User: How can a binder cover exposed phenylalanines when acidic side chains lie right beside them? That is the problem at this largely helical site on the lactose/cellobiose-specific IIA subunit of a PTS system from Erysipelotrichaceae.

Target: MDNKIVETSFDIIFNAGEARTECERGLKALEELDYETAENHLKTANEFIVKAHTKHTEILQSYIGEMEGQPFYMIFSHAQDTLMTINSEILIAKHLIKISKALYDKIK

Starting 92-residue minibinder: SNALLDARIKKKIAKFDKSFKKRKKKYVKQFNKVRDLKRSGKASKAEIQREMDKLVAIYVSIESSYVPLMKEAQASGNPELAQELDAIMMQL

Co-folded model of the target and the binder:
Amino acid sequence: MDNKIVETSFDIIFNAGEARTECERGLKALEELDYETAENHLKTANEFIVKAHTKHTEILQSYIGEMEGQPFYMIFSHAQDTLMTINSEILIAKHLIKISKALYDKIK
Amino acid sequence: SNALLDARIKKKIAKFDKSFKKRKKKYVKQFNKVRDLKRSGKASKAEIQREMDKLVAIYVSIESSYVPLMKEAQASGNPELAQELDAIMMQL
């Protein structure tokens, strides 16, 4: 077990978790039609996702190709699942903001 | 196909489960501590690293007992043993 892989996987999880928290705050602001606050939270969520993605790429380039069927899959697999899930959540949230703005503009 | 082997592995899984419950409580506490330190913006890099090292150590301890037992469960040819062990670890 390479403690550095485990540590970097936790770094992915922490940054993805912060991104999810910011995404949730953005969606809550959207429920109040506070588009500026919602967009600012999603911008911050994107910043955390970029950090998580950087750590994820670091592991892919350094370790997975050299370790066959190995135990580190568990924490890294969890980290990857978390990252990909929040990527999807942020994408949907951005579209929900756009849809809400378009509807609001049409209603006045 | 070996009932004695299956029983032996089930006993080891029960032992792992008991230890896991205790270590999971430590893991969750330490995970939240690291998260909260990072969020505060007030902790030094050295303090965050020390608490991260503790979190890694707890996780590695759990995984180091899990991996050889999962290999045993898989080698047994009884998929229920591996499924039972996986279900415990997935709580983490």

Expert: The rings call for nonpolar cover, the acids for polar partners. Binder helices 1 and 2 surround the target's Phe10 and Phe14, with its Glu7, Asp11 and Glu18 alongside. All structures and outcomes here are predictions, with no measurements behind them.

User: Does M52F raise binding?

Expert: No, it lowers predicted binding. Like methionine, the ring touches target Glu7, Phe10 and Phe14, but binder Gln49 loses its hydrogen bond to Glu7, and Val56 leaves target Asn3 and Glu7. The rigid ring may displace its neighbours.

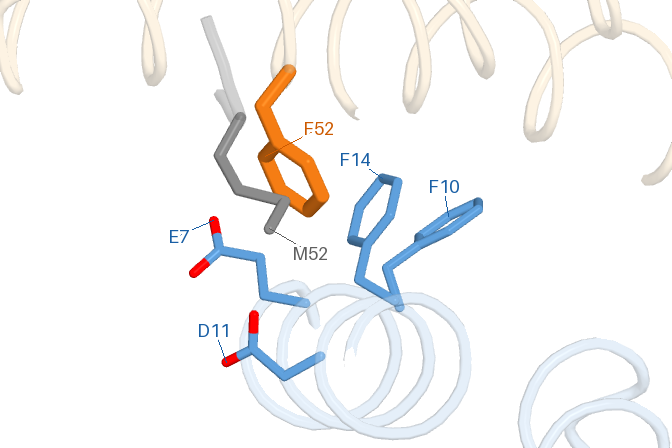
M52F beside target Glu7, Phe10 and Phe14, with the old side chain gray, the new one orange and target residues blue. Each close-up shows one of several predicted models, with close polar atoms joined by dashes; the discussion ignores those that don't recur across predictions.

User: Where does L55H land relative to the parent sequence?

Expert: Far below it in the predictions. Leucine lies against target Phe10 and Phe14, whereas the variant has no reliable placement. A polar ring probably suits this greasy spot poorly.

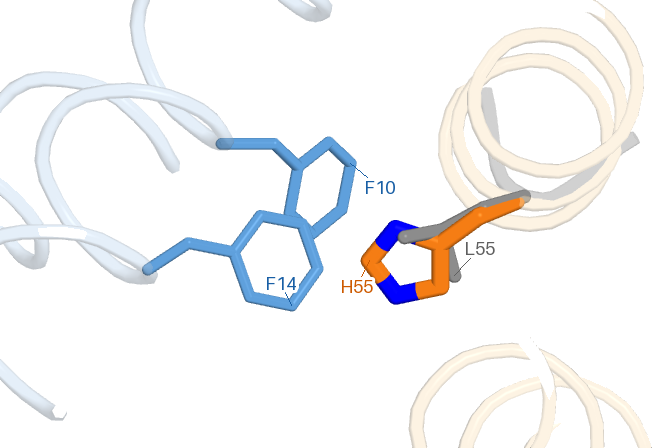
L55H, overlaid on the parent's pose, with target Phe10 and Phe14.

User: Would you expect Q49K with Y59I to destabilise the complex?

Expert: Yes, it is likely destabilised. Lys49 turns a hydrogen bond with target Glu7 into a salt bridge. Ile59 keeps target Val6 and Phe10 but loses tyrosine's packing and backbone hydrogen bond with Ile75. That loss may outweigh the bridge, though neither change is isolated.

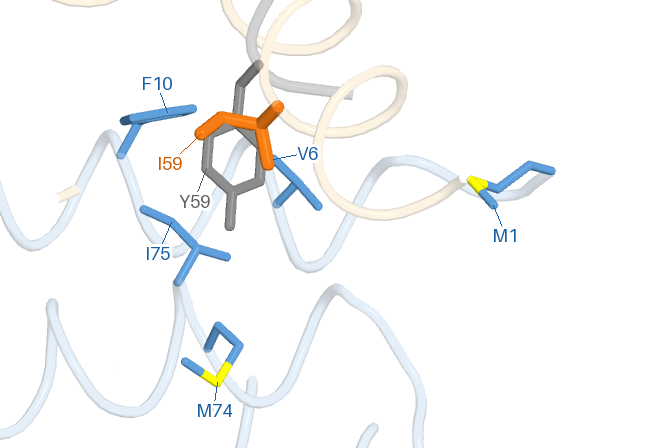
Y59I with target Val6, Phe10 and Ile75.

User: Say whether F31Y with L55H raises binding.

Expert: It doesn't; predicted binding falls sharply. Both original residues cover target Phe10 and Phe14, with Phe31 also reaching Ile13, and the variant cannot be placed with confidence. L55H does similar harm alone, so this says little about F31Y.

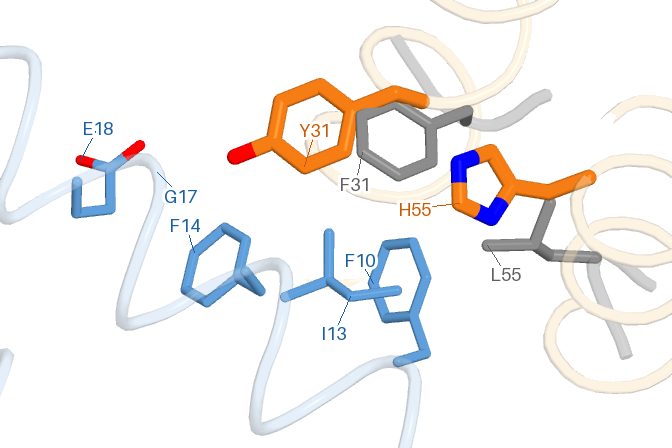
F31Y and L55H with target Phe10, Ile13 and Phe14.

User: Where does E63L with Y66M land?

Expert: Below the parent sequence, as modelled. Position 63 shifts from target Met1 to Pro71 and Phe72, while Met66 only grazes target Met74, where tyrosine rested. Either shift could be responsible.

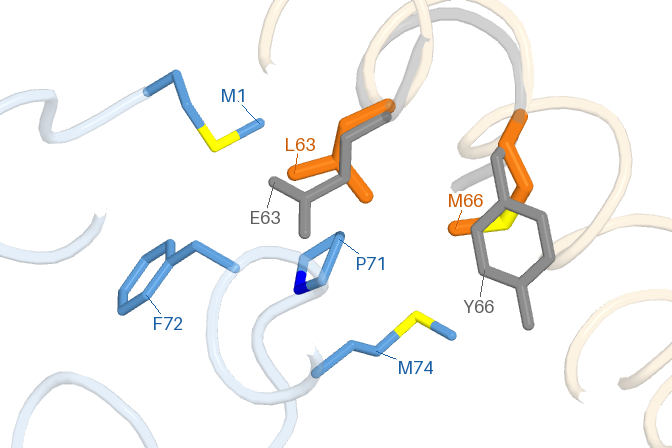
E63L and Y66M with target Met1, Pro71, Phe72 and Met74.

User: Would Y59V destabilise the complex?

Expert: Yes, probably. Valine still touches target Val6, Phe10 and Ile75 but lacks the hydroxyl that bonds to Ile75's backbone. Binder Glu63 gains hydrogen bonds to the target backbone at Met74 and Ile75, apparently without making up the loss.

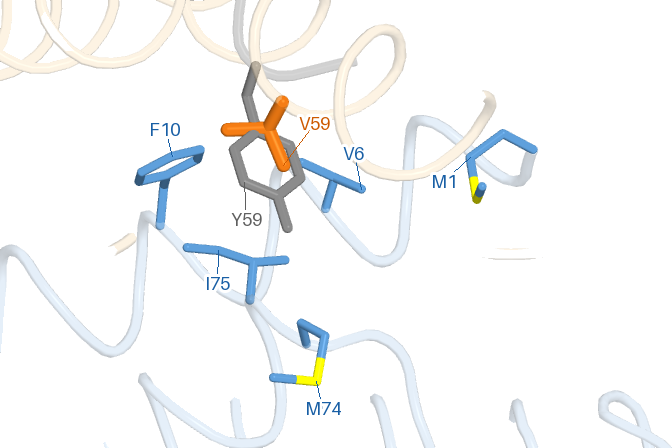
Y59V with target Val6, Phe10, Met74 and Ile75.

User: Do K38F and R39K raise binding?

Expert: No, predicted binding is flat. Phe38 keeps target Phe14 and adds Glu18. Lys39 still touches Glu18 but loses arginine's salt bridge to it and hydrogen bond to target Thr21. Gain and loss may cancel, and the parent sequence stays.

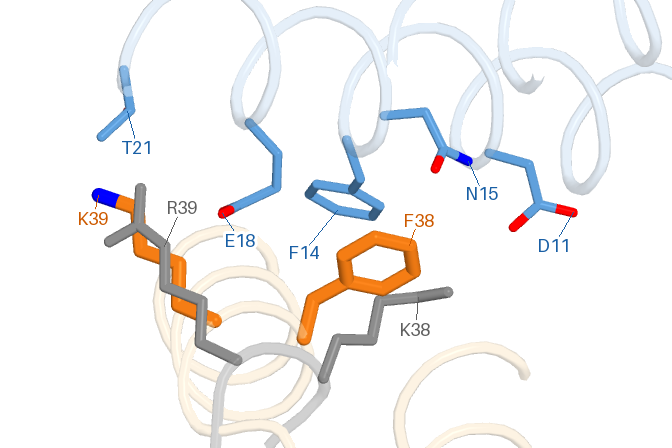
K38F and R39K with target Phe14, Glu18 and Thr21.

User: How does R35I with E63M compare with the parent sequence?

Expert: It is predicted to fall far below. In the parent, Arg35 lies on target Phe14 and Glu63 on target Met1. The variant has no dependable pose, so contacts cannot show which change matters.

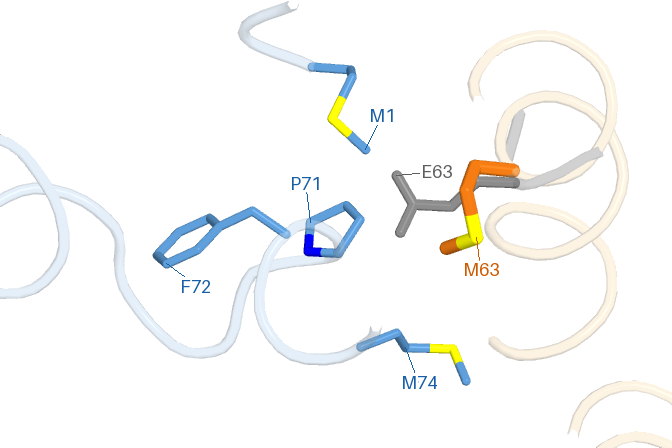
E63M, overlaid on the parent's pose, with target Met1, Phe72 and Met74.

User: Would you expect K38R with I48V to destabilise the complex?

Expert: No, it is likely stabilised, and both changes enter the parent sequence. Arg38 keeps lysine's contact with target Phe14 and adds a salt bridge to Asp11, serving ring and acid together. Position 48 has no lasting target contact either way, so arginine is the likelier cause, though not tested alone.

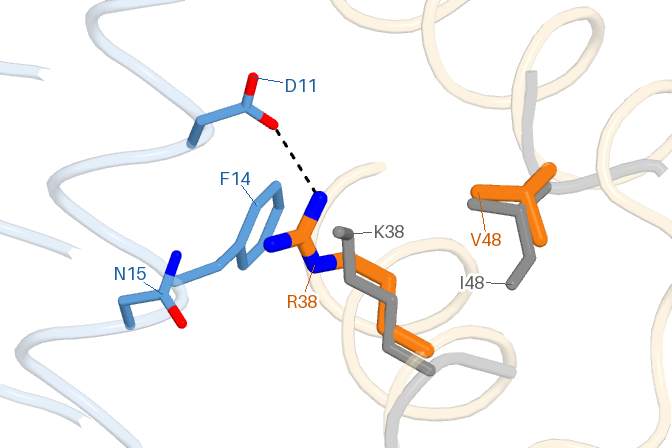
K38R and I48V with target Asp11 and Phe14.

User: Say whether E47K with V60Q raises binding.

Expert: It doesn't; computed binding drops. Position 47 stays off the interface. Gln60 trades valine's packing on target Met1 for a hydrogen bond to Asn3, and binder Glu63 also loses Met1. Uncovering that methionine may be the cost.

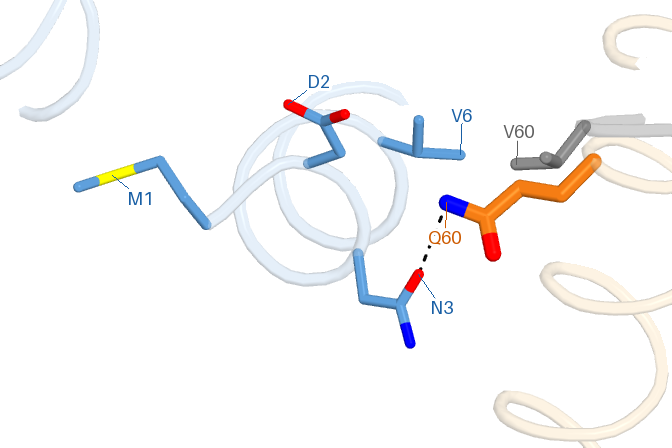
V60Q with target Met1 and Asn3.

User: Where does F31M with L55R land?

Expert: Far below the parent sequence in predicted binding, with no trustworthy pose. Both changes replace residues covering target Phe10 and Phe14. Burying arginine's charge there is plausibly costly, and losing the binder's ring may contribute.

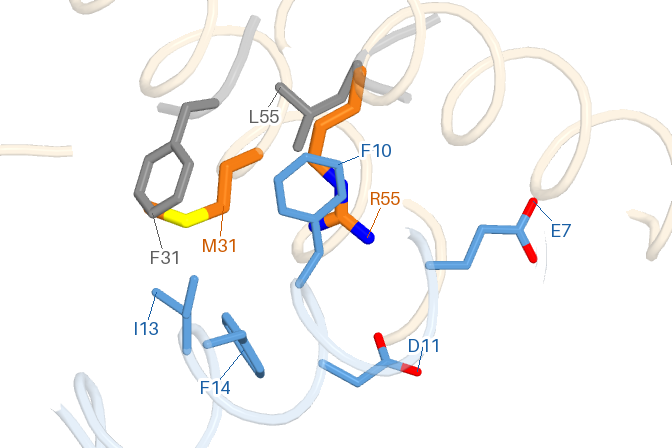
L55R and F31M with target Phe10, Ile13 and Phe14.

User: Would V60Q alone destabilise the complex?

Expert: Yes, it likely would. Again Gln60 bonds to target Asn3 while binder positions 60 and 63 let go of Met1. The earlier drop therefore needs no help from E47K.

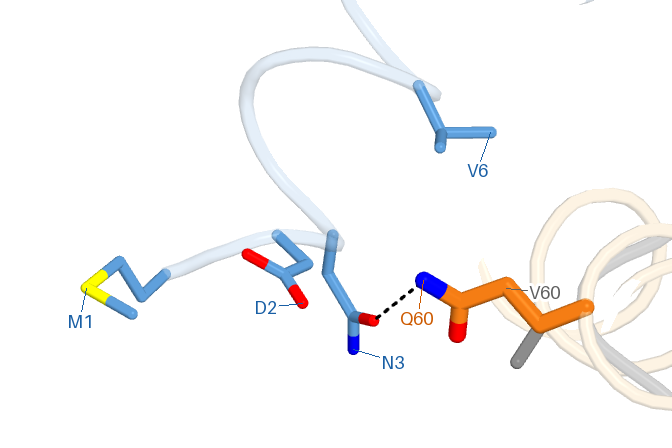
V60Q with target Met1, Asn3 and Val6.

User: Do R38E and V60I raise binding?

Expert: No, they lower modelled binding. Ile60 retains target Met1 and Glu38 retains Phe14, but the bridge to target Asp11 gives way to neighbouring negative charges. Binder Arg39 also loses its bond to target Thr21. Repulsion is a plausible cause, although V60I may share the blame.

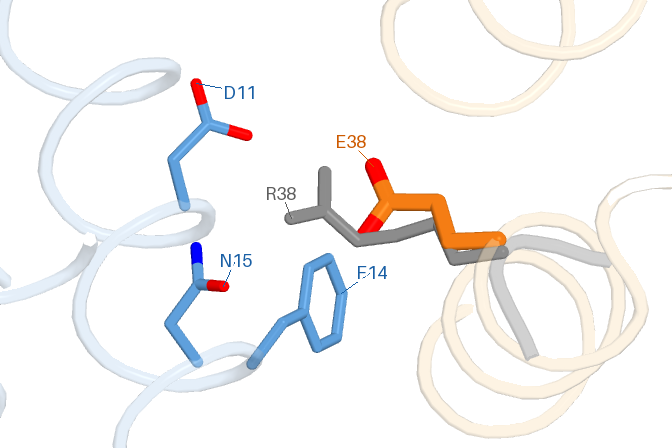
R38E with target Asp11 and Phe14.

User: Where does L4A land?

Expert: On par with the parent sequence, by prediction, and it is not kept. Neither side chain steadily contacts the target from this helix 1 position.

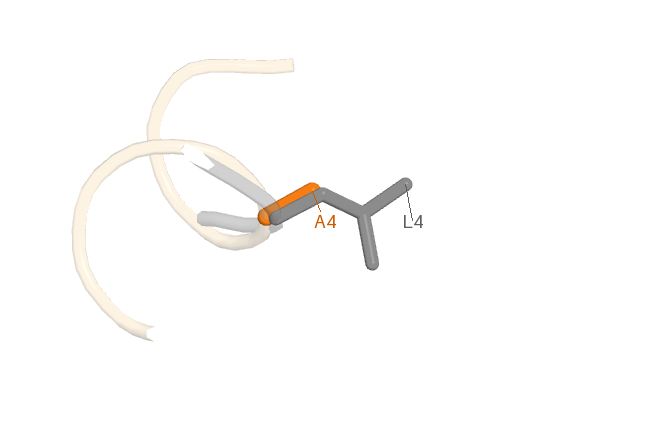
L4A, with no target residue near enough to draw.

User: Would K21Q destabilise the complex?

Expert: No, stability likely stays the same. Both lysine and glutamine sit away from the target on helix 1, and the parent sequence keeps Lys21.

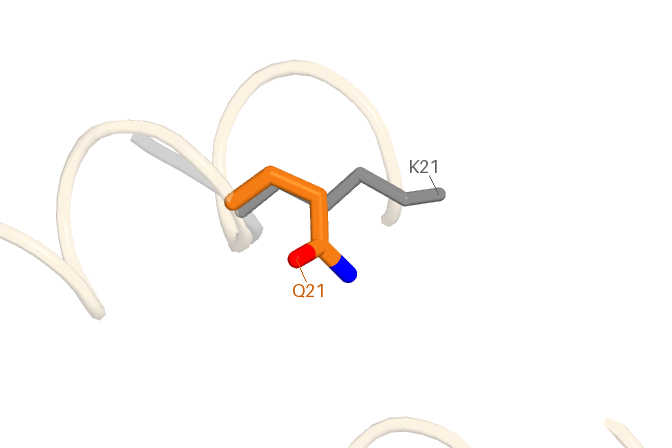
K21Q, with no target residue near enough to draw.

User: Say whether V67A raises binding.

Expert: It does in the predictions, and it joins the parent sequence. Neither valine nor alanine at this helix 2 position steadily touches the target, so contacts don't explain the gain.

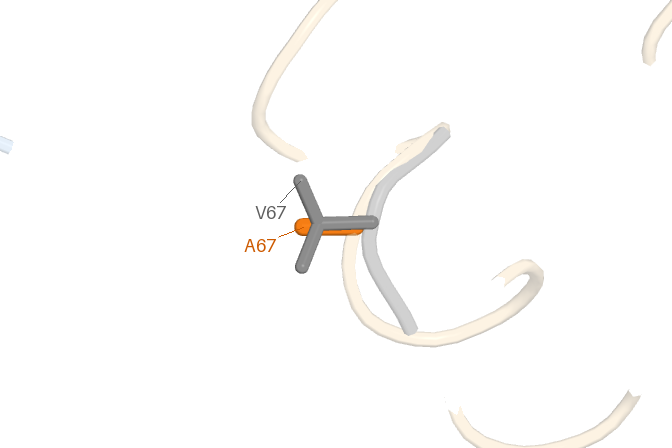
V67A, with no target residue near enough to draw.

User: Where does R38Y with D53E land?

Expert: Level with the parent sequence, as computed, so neither is adopted. Tyr38 keeps target Phe14 and replaces the Asp11 salt bridge with packing and a hydrogen bond. Glu53 no longer sits close to the like charge of target Glu7. Tyrosine may stand in for arginine, or the changes may offset each other.

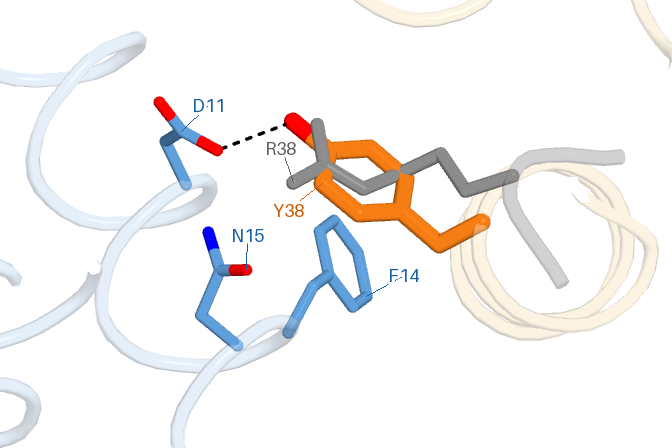
R38Y with target Asp11 and Phe14.

User: Would you expect L55V to destabilise the complex?

Expert: Yes, likely by a large margin. Valine touches target Phe10 but misses Phe14. Binder Met52, Val56 and Val60 also lose target Glu7, Phe10 and Met1, respectively. Being nonpolar seems insufficient without leucine's reach and shape.

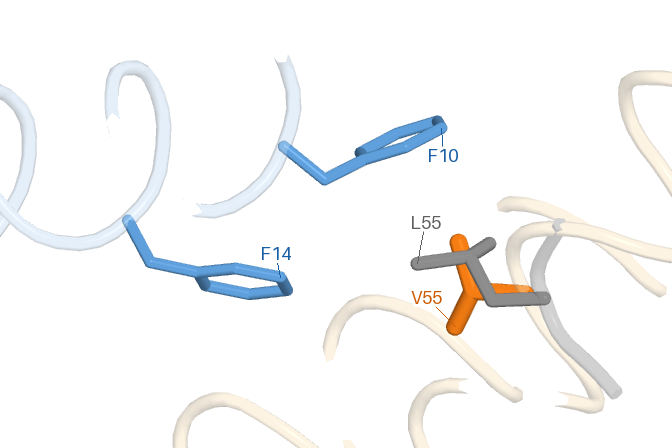
L55V with target Phe10 and Phe14.

User: Do E80A and M90G raise binding?

Expert: They do, as modelled, and both are kept. In helix 3, position 80 has no steady target contact before or after, and glycine removes methionine's faint touch on target Met74. These contacts neither explain the gain nor single out a change.

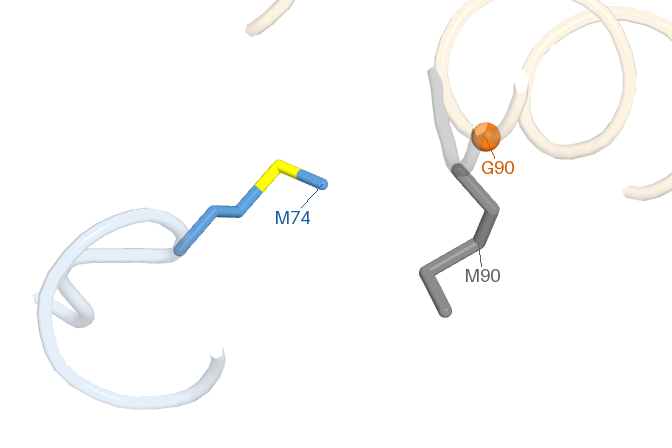
M90G with target Met74.

User: Which design is best overall, and what does this target want?

Expert: The best carries K38R, I48V, V67A, E80A and M90G. It is predicted to bind far better than the start, with a confidently modelled interface.

Its sequence: SNALLDARIKKKIAKFDKSFKKRKKKYVKQFNKVRDLRRSGKASKAEVQREMDKLVAIYVSIESSYAPLMKEAQASGNPALAQELDAIMGQL

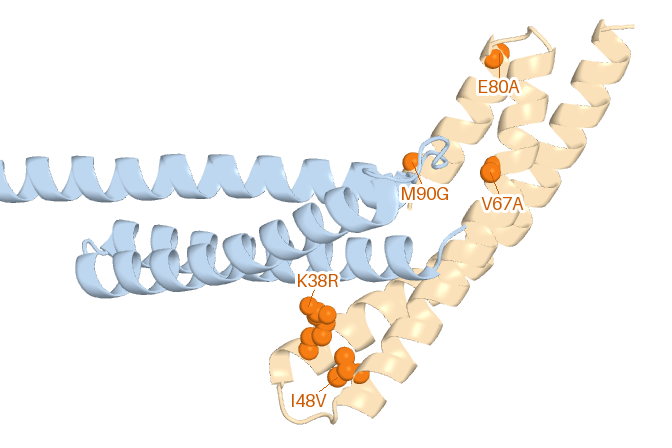
The final complex, with the target pale blue, the binder pale orange and side chains that differ from the start as orange spheres.

The predictions favor nonpolar cover for target Phe10 and Phe14, centred on binder Phe31, Met52 and Leu55 and flanked by Tyr27, Val34 and Arg35. Leucine at 55 is the clearest preference, and flexible methionine beats phenylalanine at 52. Binder Tyr59 combines packing with a hydrogen bond to target Ile75's backbone, while Val60 covers target Met1, and Tyr66 and Met89 meet target Met74.

Along the acidic edge, they favor a residue at binder position 38 that lies on Phe14 while bonding to Asp11, such as arginine or perhaps tyrosine. Binder Arg39 and Gln49 partner target Glu18 and Glu7. They disfavor polar or shorter residues at binder position 55, small aliphatic ones at 59, glutamine at 60 and probably an acid at 38. Some smaller side chains outside the main interface also improve predicted binding, for reasons the contacts leave open.